Engineer: What is the target, and where does the binder sit?

Analyst: It is VapC, a bacterial ribonuclease. The site is a mostly helical surface, with aromatic and aliphatic side chains bordered by charged ones. All structures and binding effects here are computed, not measured.

Engineer: The target sequence is: MYLLDANICIDFMHGHLPYAYDLMRSSDPRLFKIPAIVEGELRLGIVKSKQSEKTRWLVDEFMLPFEVLPFDSECAHIYARIRGELEMAGKVIGPNDLLIAATALANNAVLVTGNVDEFKRVPGLSIESWYEMTWEELGMGSLAEPERL

The starting design, a 67-residue minibinder, is: MDKRWRLWFLLFLIIQSAYDSLSLKQLKEIRKEFDKKEYEDNISELKKLVKKYNSKGESPVDFVFKD

Predicted structure:
Amino acid sequence: MYLLDANICIDFMHGHLPYAYDLMRSSDPRLFKIPAIVEGELRLGIVKSKQSEKTRWLVDEFMLPFEVLPFDSECAHIYARIRGELEMAGKVIGPNDLLIAATALANNAVLVTGNVDEFKRVPGLSIESWYEMTWEELGMGSLAEPERL
Amino acid sequence: MDKRWRLWFLLFLIIQSAYDSLSLKQLKEIRKEFDKKEYEDNISELKKLVKKYNSKGESPVDFVFKD
């Protein structure tokens, strides 16, 4: 099971993820789901858009095949645990990102995101970046080779 | 593979390739025309619609439909 973050959804909608197109097209559609918090982020983009009707239409067409996963009581238990762990470690993660991470953990899912640096702080979270999943793919091999830092 | 999933990918590739150049009204017309077509006719008509609206020639639809 894969959960899509908001930036993955946005980049897919704009044709910026040809790799995601190939992977999803050849896969079982039931593997791909959207956290309710991510839908909220997409719909906030509609509210802020200068072309809100056109943006809403695009988001509605995109959302048609995906199941939306709720933030339920199990998500809330996991949220409290991971938030407590991060606060004790002095790590900061965005509040919506924390809800997304809790949803992924509750569903034993892989989170698909380009924001690997933030989400990797969450213990036990499986992460993929279909567009930016490895530093080498983005030219970030220098992080594994700290000569330039 | 679910027929609805495959049809959604074909539709969304057309929407995506035409989105910046067309009005909402025109996009809705393409959506309605897509809904009227048979499965195989949709593939042929979609290729024609993409080529009609794609002035630059490169799109996700060209990638999907390459020979």

How do they meet?

Analyst: The binder's first helix lays W5, W8, F9 and F12 across a patch that includes target F12, Y21, M24, F62 and F66. Its second helix covers target W57, and binder R31 forms a salt bridge with target E61. Each round makes changes to the parent, the best binder so far.

Engineer: Do F9Y, L24S and V64Y improve complementarity with the target?

Analyst: No, predicted binding worsens sharply. The variant cannot be placed reliably, so its contacts are unknown. In the parent, binder F9 meets target F12, Y21, M24 and R25, binder L24 lies against target E53, K54 and W57, and binder V64 grazes target R25. Serine may give up useful nonpolar surface, but the changes cannot be separated.

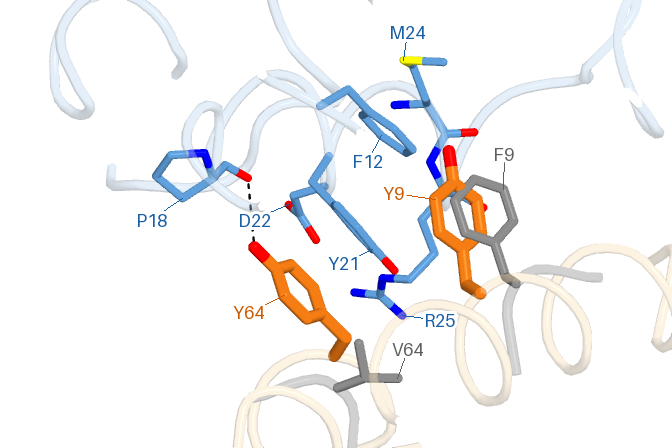
F9Y and V64Y near target Y21, M24 and R25, with old side chains gray, new ones orange and target residues blue. The close-ups each come from a single predicted structure, whose polar contacts are dashed; the discussion ignores those that don't recur across predictions.

Engineer: Consider F9L alone. Does it raise, lower or preserve binding?

Analyst: It raises predicted binding, and this becomes the parent. Leucine keeps target Y21, M24 and R25 but leaves target F12. Binder V64 now reaches target Y21, while binder Q16 loses its hydrogen bond to that residue. A smaller, still hydrophobic side chain probably fits here more comfortably than a ring.

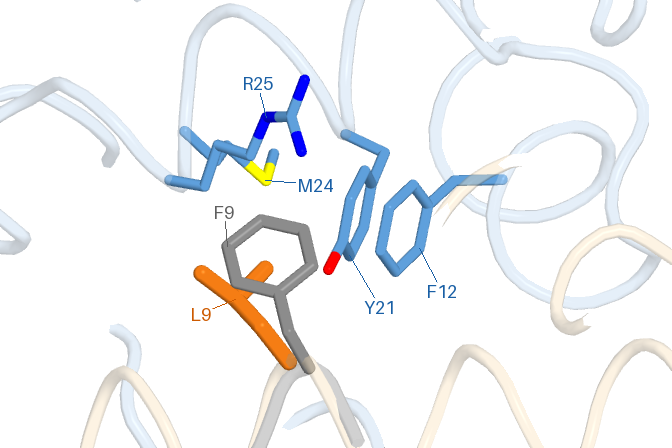
F9L beside target F12, Y21, M24 and R25, with the old binder laid onto the new pose.

Engineer: Should I prioritize Y19F, E40K and P60I?

Analyst: Yes, predicted binding rises greatly, and all three carry forward. Binder F19 loses one hydrogen bond to target K54, but keeps its own backbone bond there and still rests against target K54 and L58. Binder position 60 trades target W135 for L143, while position 40 stays off the interface. The pose shifts, bringing binder L9 against target F12 and letting binder R6 bond to target R25's backbone. No single change can claim the gain.

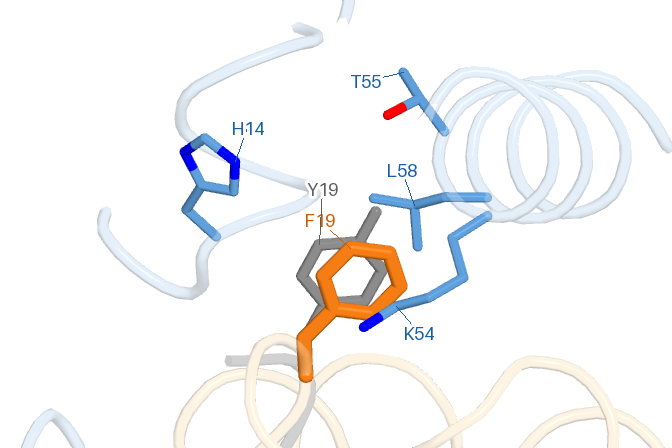
Y19F among target H14, K54, T55 and L58.

Engineer: Do L13K, A18I and L24I improve the fit?

Analyst: No, computed binding is much worse. Binder K13 keeps target Y21 but loses W135, perhaps because a charge suits those rings poorly. Binder I18 loses alanine's faint touch on target E147, and binder I24 retains leucine's partners. Binder R6 also loses its hydrogen bond.

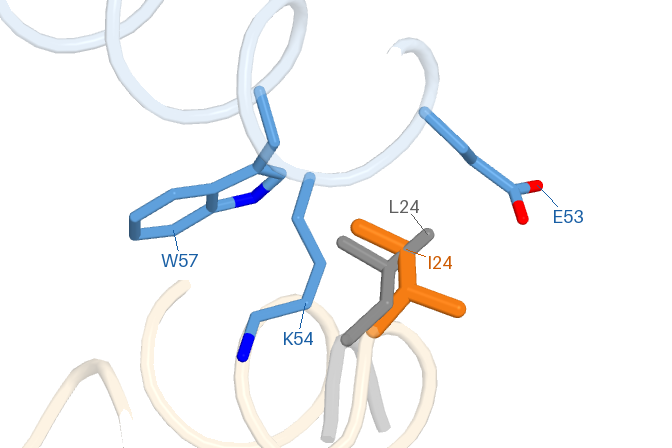
L24I against target E53, K54 and W57.

Engineer: What do R6A, L13E, L22F and K56H do to binding?

Analyst: They lower it greatly in the prediction. Binder A6 and H56 lose hydrogen bonds to the target backbone at R25 and S142, respectively, and binder F22 loses target L149. Binder E13 drops target W135 just as lysine did, suggesting that neither charge replaces leucine well.

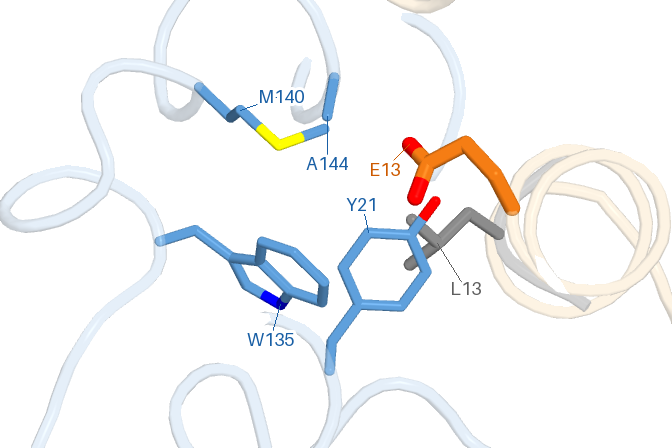
L13E near target Y21, W135 and M140.

Engineer: Are L24Q, R31I, S55H and K56L worth prioritizing?

Analyst: No, expected binding falls steeply. Binder Q24 keeps target E53 but leaves K54 and W57. Binder I31 still meets target W57 but has no charge to pair with target E61. Binder H55 and L56 also give up hydrogen bonds, to target E147 and S142. Any of these losses could contribute.

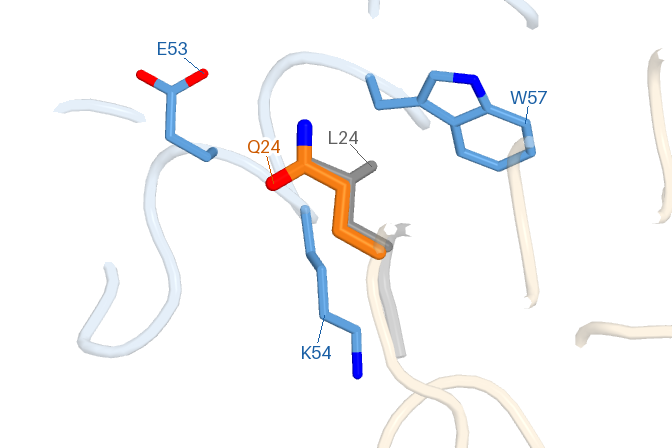
L24Q beside target E53, K54 and W57.

Engineer: Is complementarity better with L13K, L24F and F63R?

Analyst: No, modelled binding is far weaker. The parent's F63 nestles among target Y21, D22, R25, W135, L138 and M140, whereas arginine holds none of them. Its charge probably suits this largely nonpolar patch poorly, particularly near target R25. Binder K13 again loses target W135, while binder F24 keeps leucine's partners.

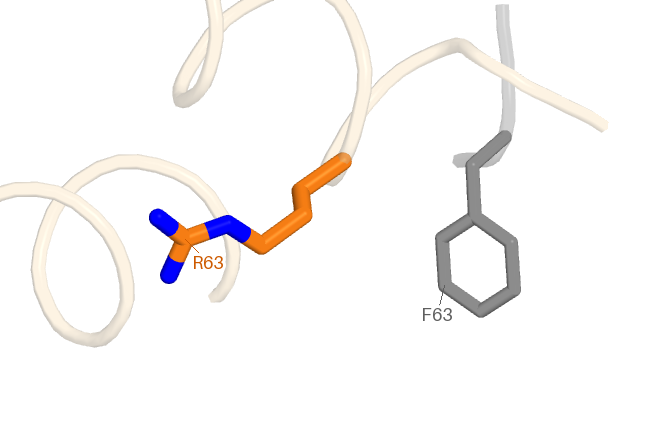
F63R with the old binder laid onto the new pose and no target residues drawn.

Engineer: Consider S59E. Which way does binding move?

Analyst: Predicted binding is essentially preserved, and the parent stays. Glutamate lies more fully against target M140 than serine did, but binder Q16 and K56 lose their links to target L143. Those effects may cancel.

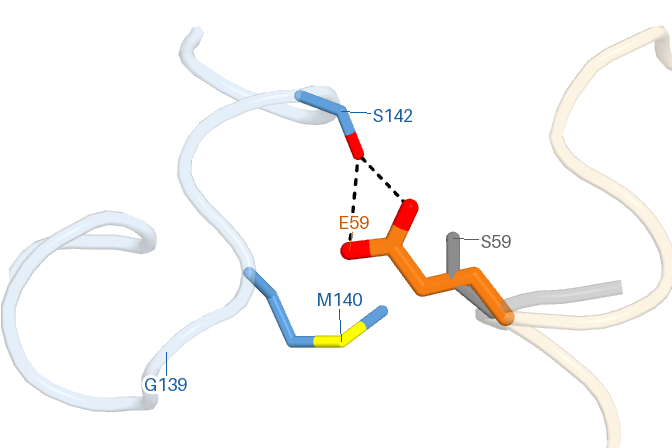
S59E near target G139, M140 and S142.

Engineer: Should I put L27F on my list to make?

Analyst: No, predicted binding falls. Phenylalanine meets the same target K54 and W57 as leucine, but binder F19 leaves target L58, and binder D20 exchanges a hydrogen bond to target K54 for one to Q51. The larger ring may be displacing its neighbors.

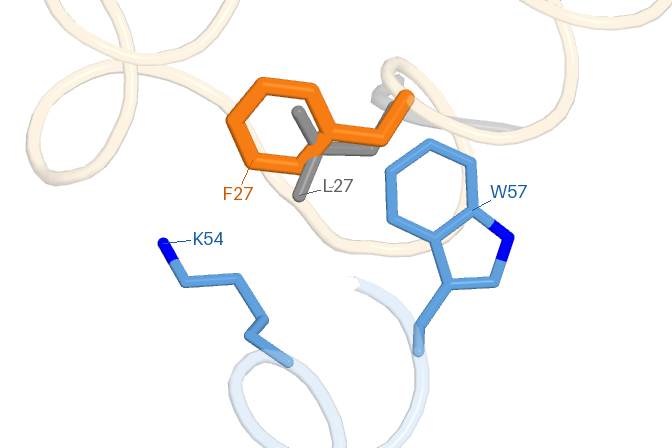
L27F against target K54 and W57.

Engineer: Do L22V, Y53F and F63I make a closer match?

Analyst: No, computed binding worsens greatly. Binder I63 retains only target M140, so being hydrophobic may not suffice where a broad ring sat. Binder V22 keeps its backbone bond to target K54 but loses L149, and binder F53 loses tyrosine's light contact with target E147 and L149.

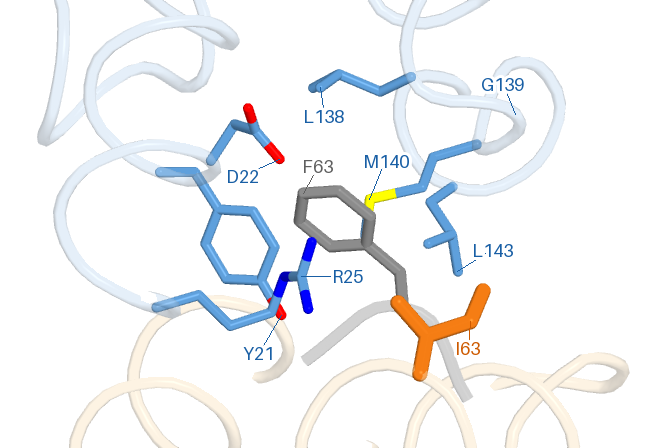
F63I near target Y21, R25, L138 and M140.

Engineer: Take W5V, L9V, L24H and I60L. Does binding rise, fall or hold?

Analyst: It is predicted to fall a long way. Binder W5 spans target M24, P29, F32, P65 and F66 and hydrogen-bonds to the M24 backbone. Valine does none of this, and binder V9 also loses its hold, so both seem too short. Binder H24 leaves target E53, while binder L60 adds target M140.

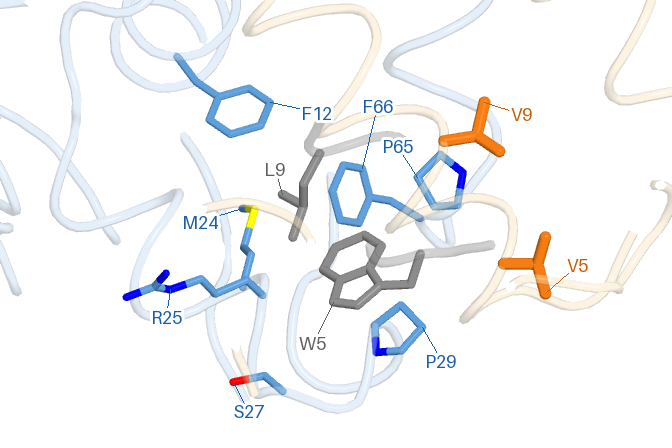
W5V and L9V near target F12, M24, P29 and F66.

Engineer: Do R6K, F12M and I15V deserve priority?

Analyst: Not particularly, as expected binding is about unchanged and the parent stays. Binder K6 loses the hydrogen bond to target R25, and binder V15 still meets target W57. Binder M12 keeps target F12, E61 and F62 but releases M13, Y21 and L58. The ring at binder position 12 therefore looks dispensable.

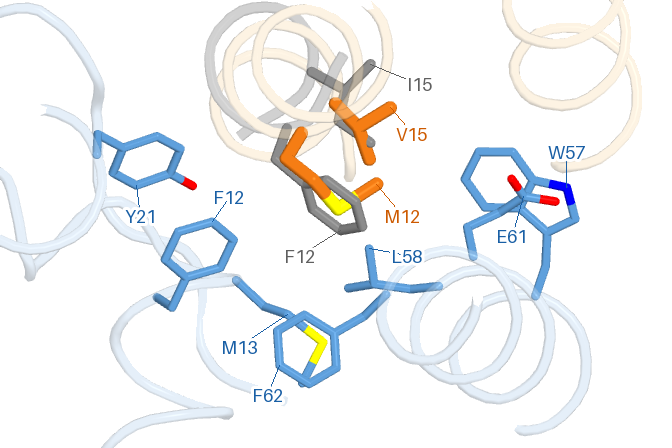
F12M and I15V near target F12, W57, E61 and F62.

Engineer: Do R6Y, L9A, S55T and F63E improve the interface?

Analyst: No, modelled binding is much worse. Binder A9 only brushes target Y21, and binder E63 abandons the ring's whole patch, touching target L143 instead. Binder Y6 and T55 lose hydrogen bonds to target R25 and E147. Lost hydrophobic burial is a plausible cause.

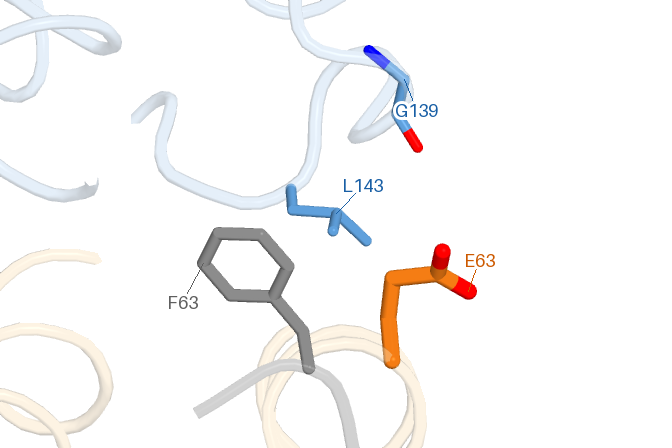
F63E near target G139 and L143, with the old binder laid onto the new pose.

Engineer: Consider L9D, F19Y, L22N and L27V. What happens to binding?

Analyst: The prediction lowers it sharply and gives no trustworthy placement, so there are no new contacts to read. Aspartate would put a charge where binder L9 meets target F12, Y21 and M24, which is probably costly. The other changes alter binder residues around target K54 and could contribute too.

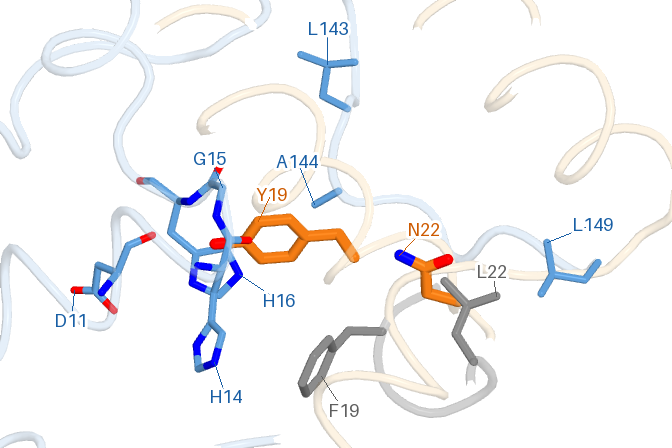
F19Y and L22N near target H14, G15 and L149, with the variant laid onto the parent's pose.

Engineer: Should I prioritize F12M, Q16A, N54H and S55E?

Analyst: Yes, predicted binding rises, and this becomes the parent. Binder M12 meets target F12 and F62. Binder A16 keeps target H14 but loses G15 and the hydrogen bond to L143. Binder H54 moves from target E147 to L143, and binder E55 lets go of target E147. These are mostly losses, so the contacts do not explain the gain.

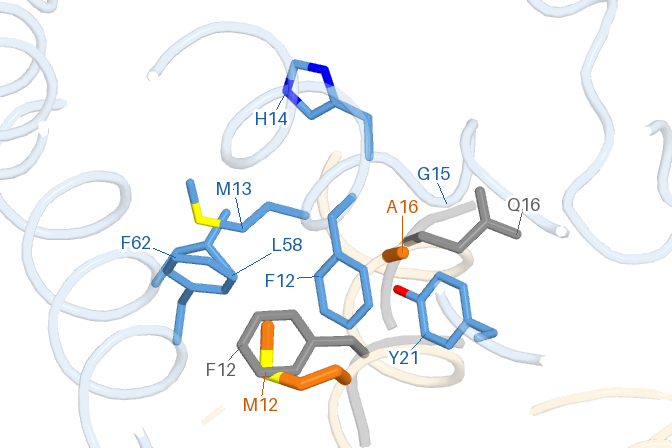
F12M and Q16A near target F12, H14, G15 and F62.

Engineer: Is the fit improved by A16K, L22I, L24I and L27V?

Analyst: No, computed binding worsens. Binder K16 restores contact with target G15 and the hydrogen bond to target L143, and binder I22 and I24 keep their partners. Binder V27, however, no longer reaches target K54. An added hydrogen bond does not guarantee a better prediction.

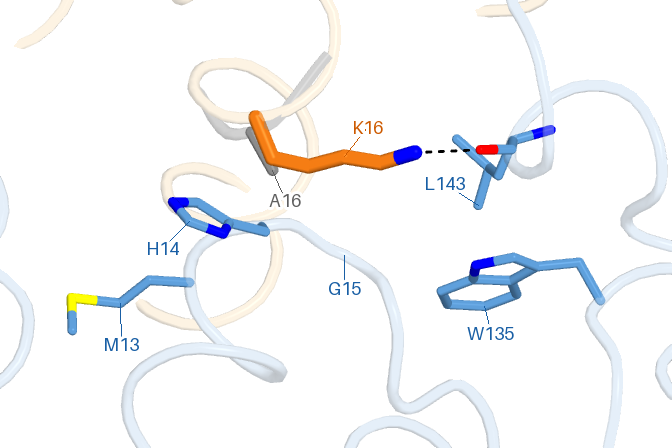
A16K near target H14, G15 and L143.

Engineer: Do M12V, A16L, L22A and L24D raise, lower or preserve binding?

Analyst: They lower predicted binding greatly. Binder D24 keeps target K54 but leaves E53 and W57, possibly because it is short and repelled by the glutamate. Binder V12 trades target F62 for Y21, binder L16 adds target M13, and binder A22 keeps its backbone bond to target K54.

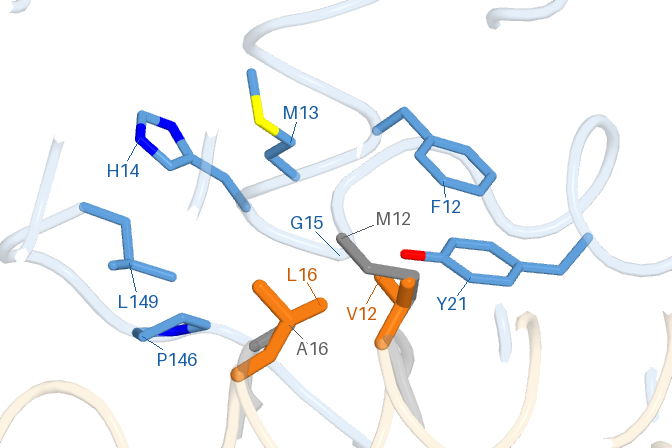
A16L and M12V near target F12, M13, H14 and Y21.

Engineer: Which design comes out best overall?

Analyst: The one combining F9L, F12M, Q16A, Y19F, E40K, N54H, S55E and P60I. It has a confidently modelled interface and is predicted to bind far better than the start.

Its sequence is: MDKRWRLWLLLMLIIASAFDSLSLKQLKEIRKEFDKKEYKDNISELKKLVKKYHEKGESIVDFVFKD

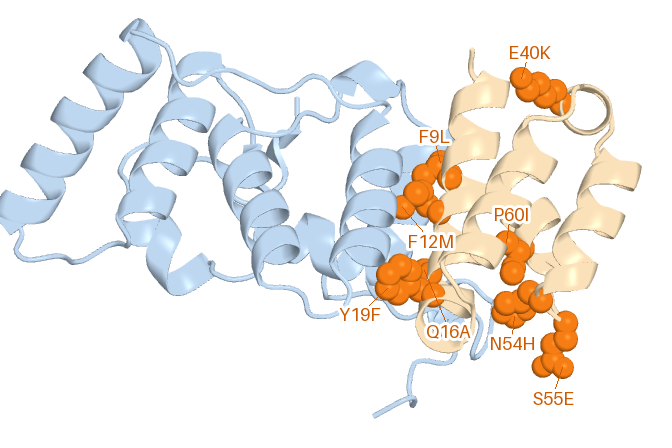
The final complex, with the target pale blue, the binder pale orange and side chains that differ from the start as orange spheres.

Engineer: So what does this target want from a binder?

Analyst: The predictions favor a hydrophobic face on the binder's first helix. That means tryptophans at 5 and 8 against target P65 and F66, leucine at 9 against target Y21 and M24, methionine or phenylalanine at 12 against target F62, and leucine at 13 against target Y21 and W135. Binder F63 adds a broad ring beside that same pair.

Around target K54 and W57, they favor binder F19, L24 and L27, with binder R31 pairing with target E61. Binder position 22 bonds through its backbone, even with other side chains.

They disfavor charges at binder positions 9, 13 and 63, very short side chains at 5 and 9, and a ring at 27. Every variant replacing binder L24 also fares worse, though always alongside other changes. Of these preferences, only leucine over phenylalanine at 9 and 27 rests on single changes. The rest are inferred from combined changes or persistent contacts.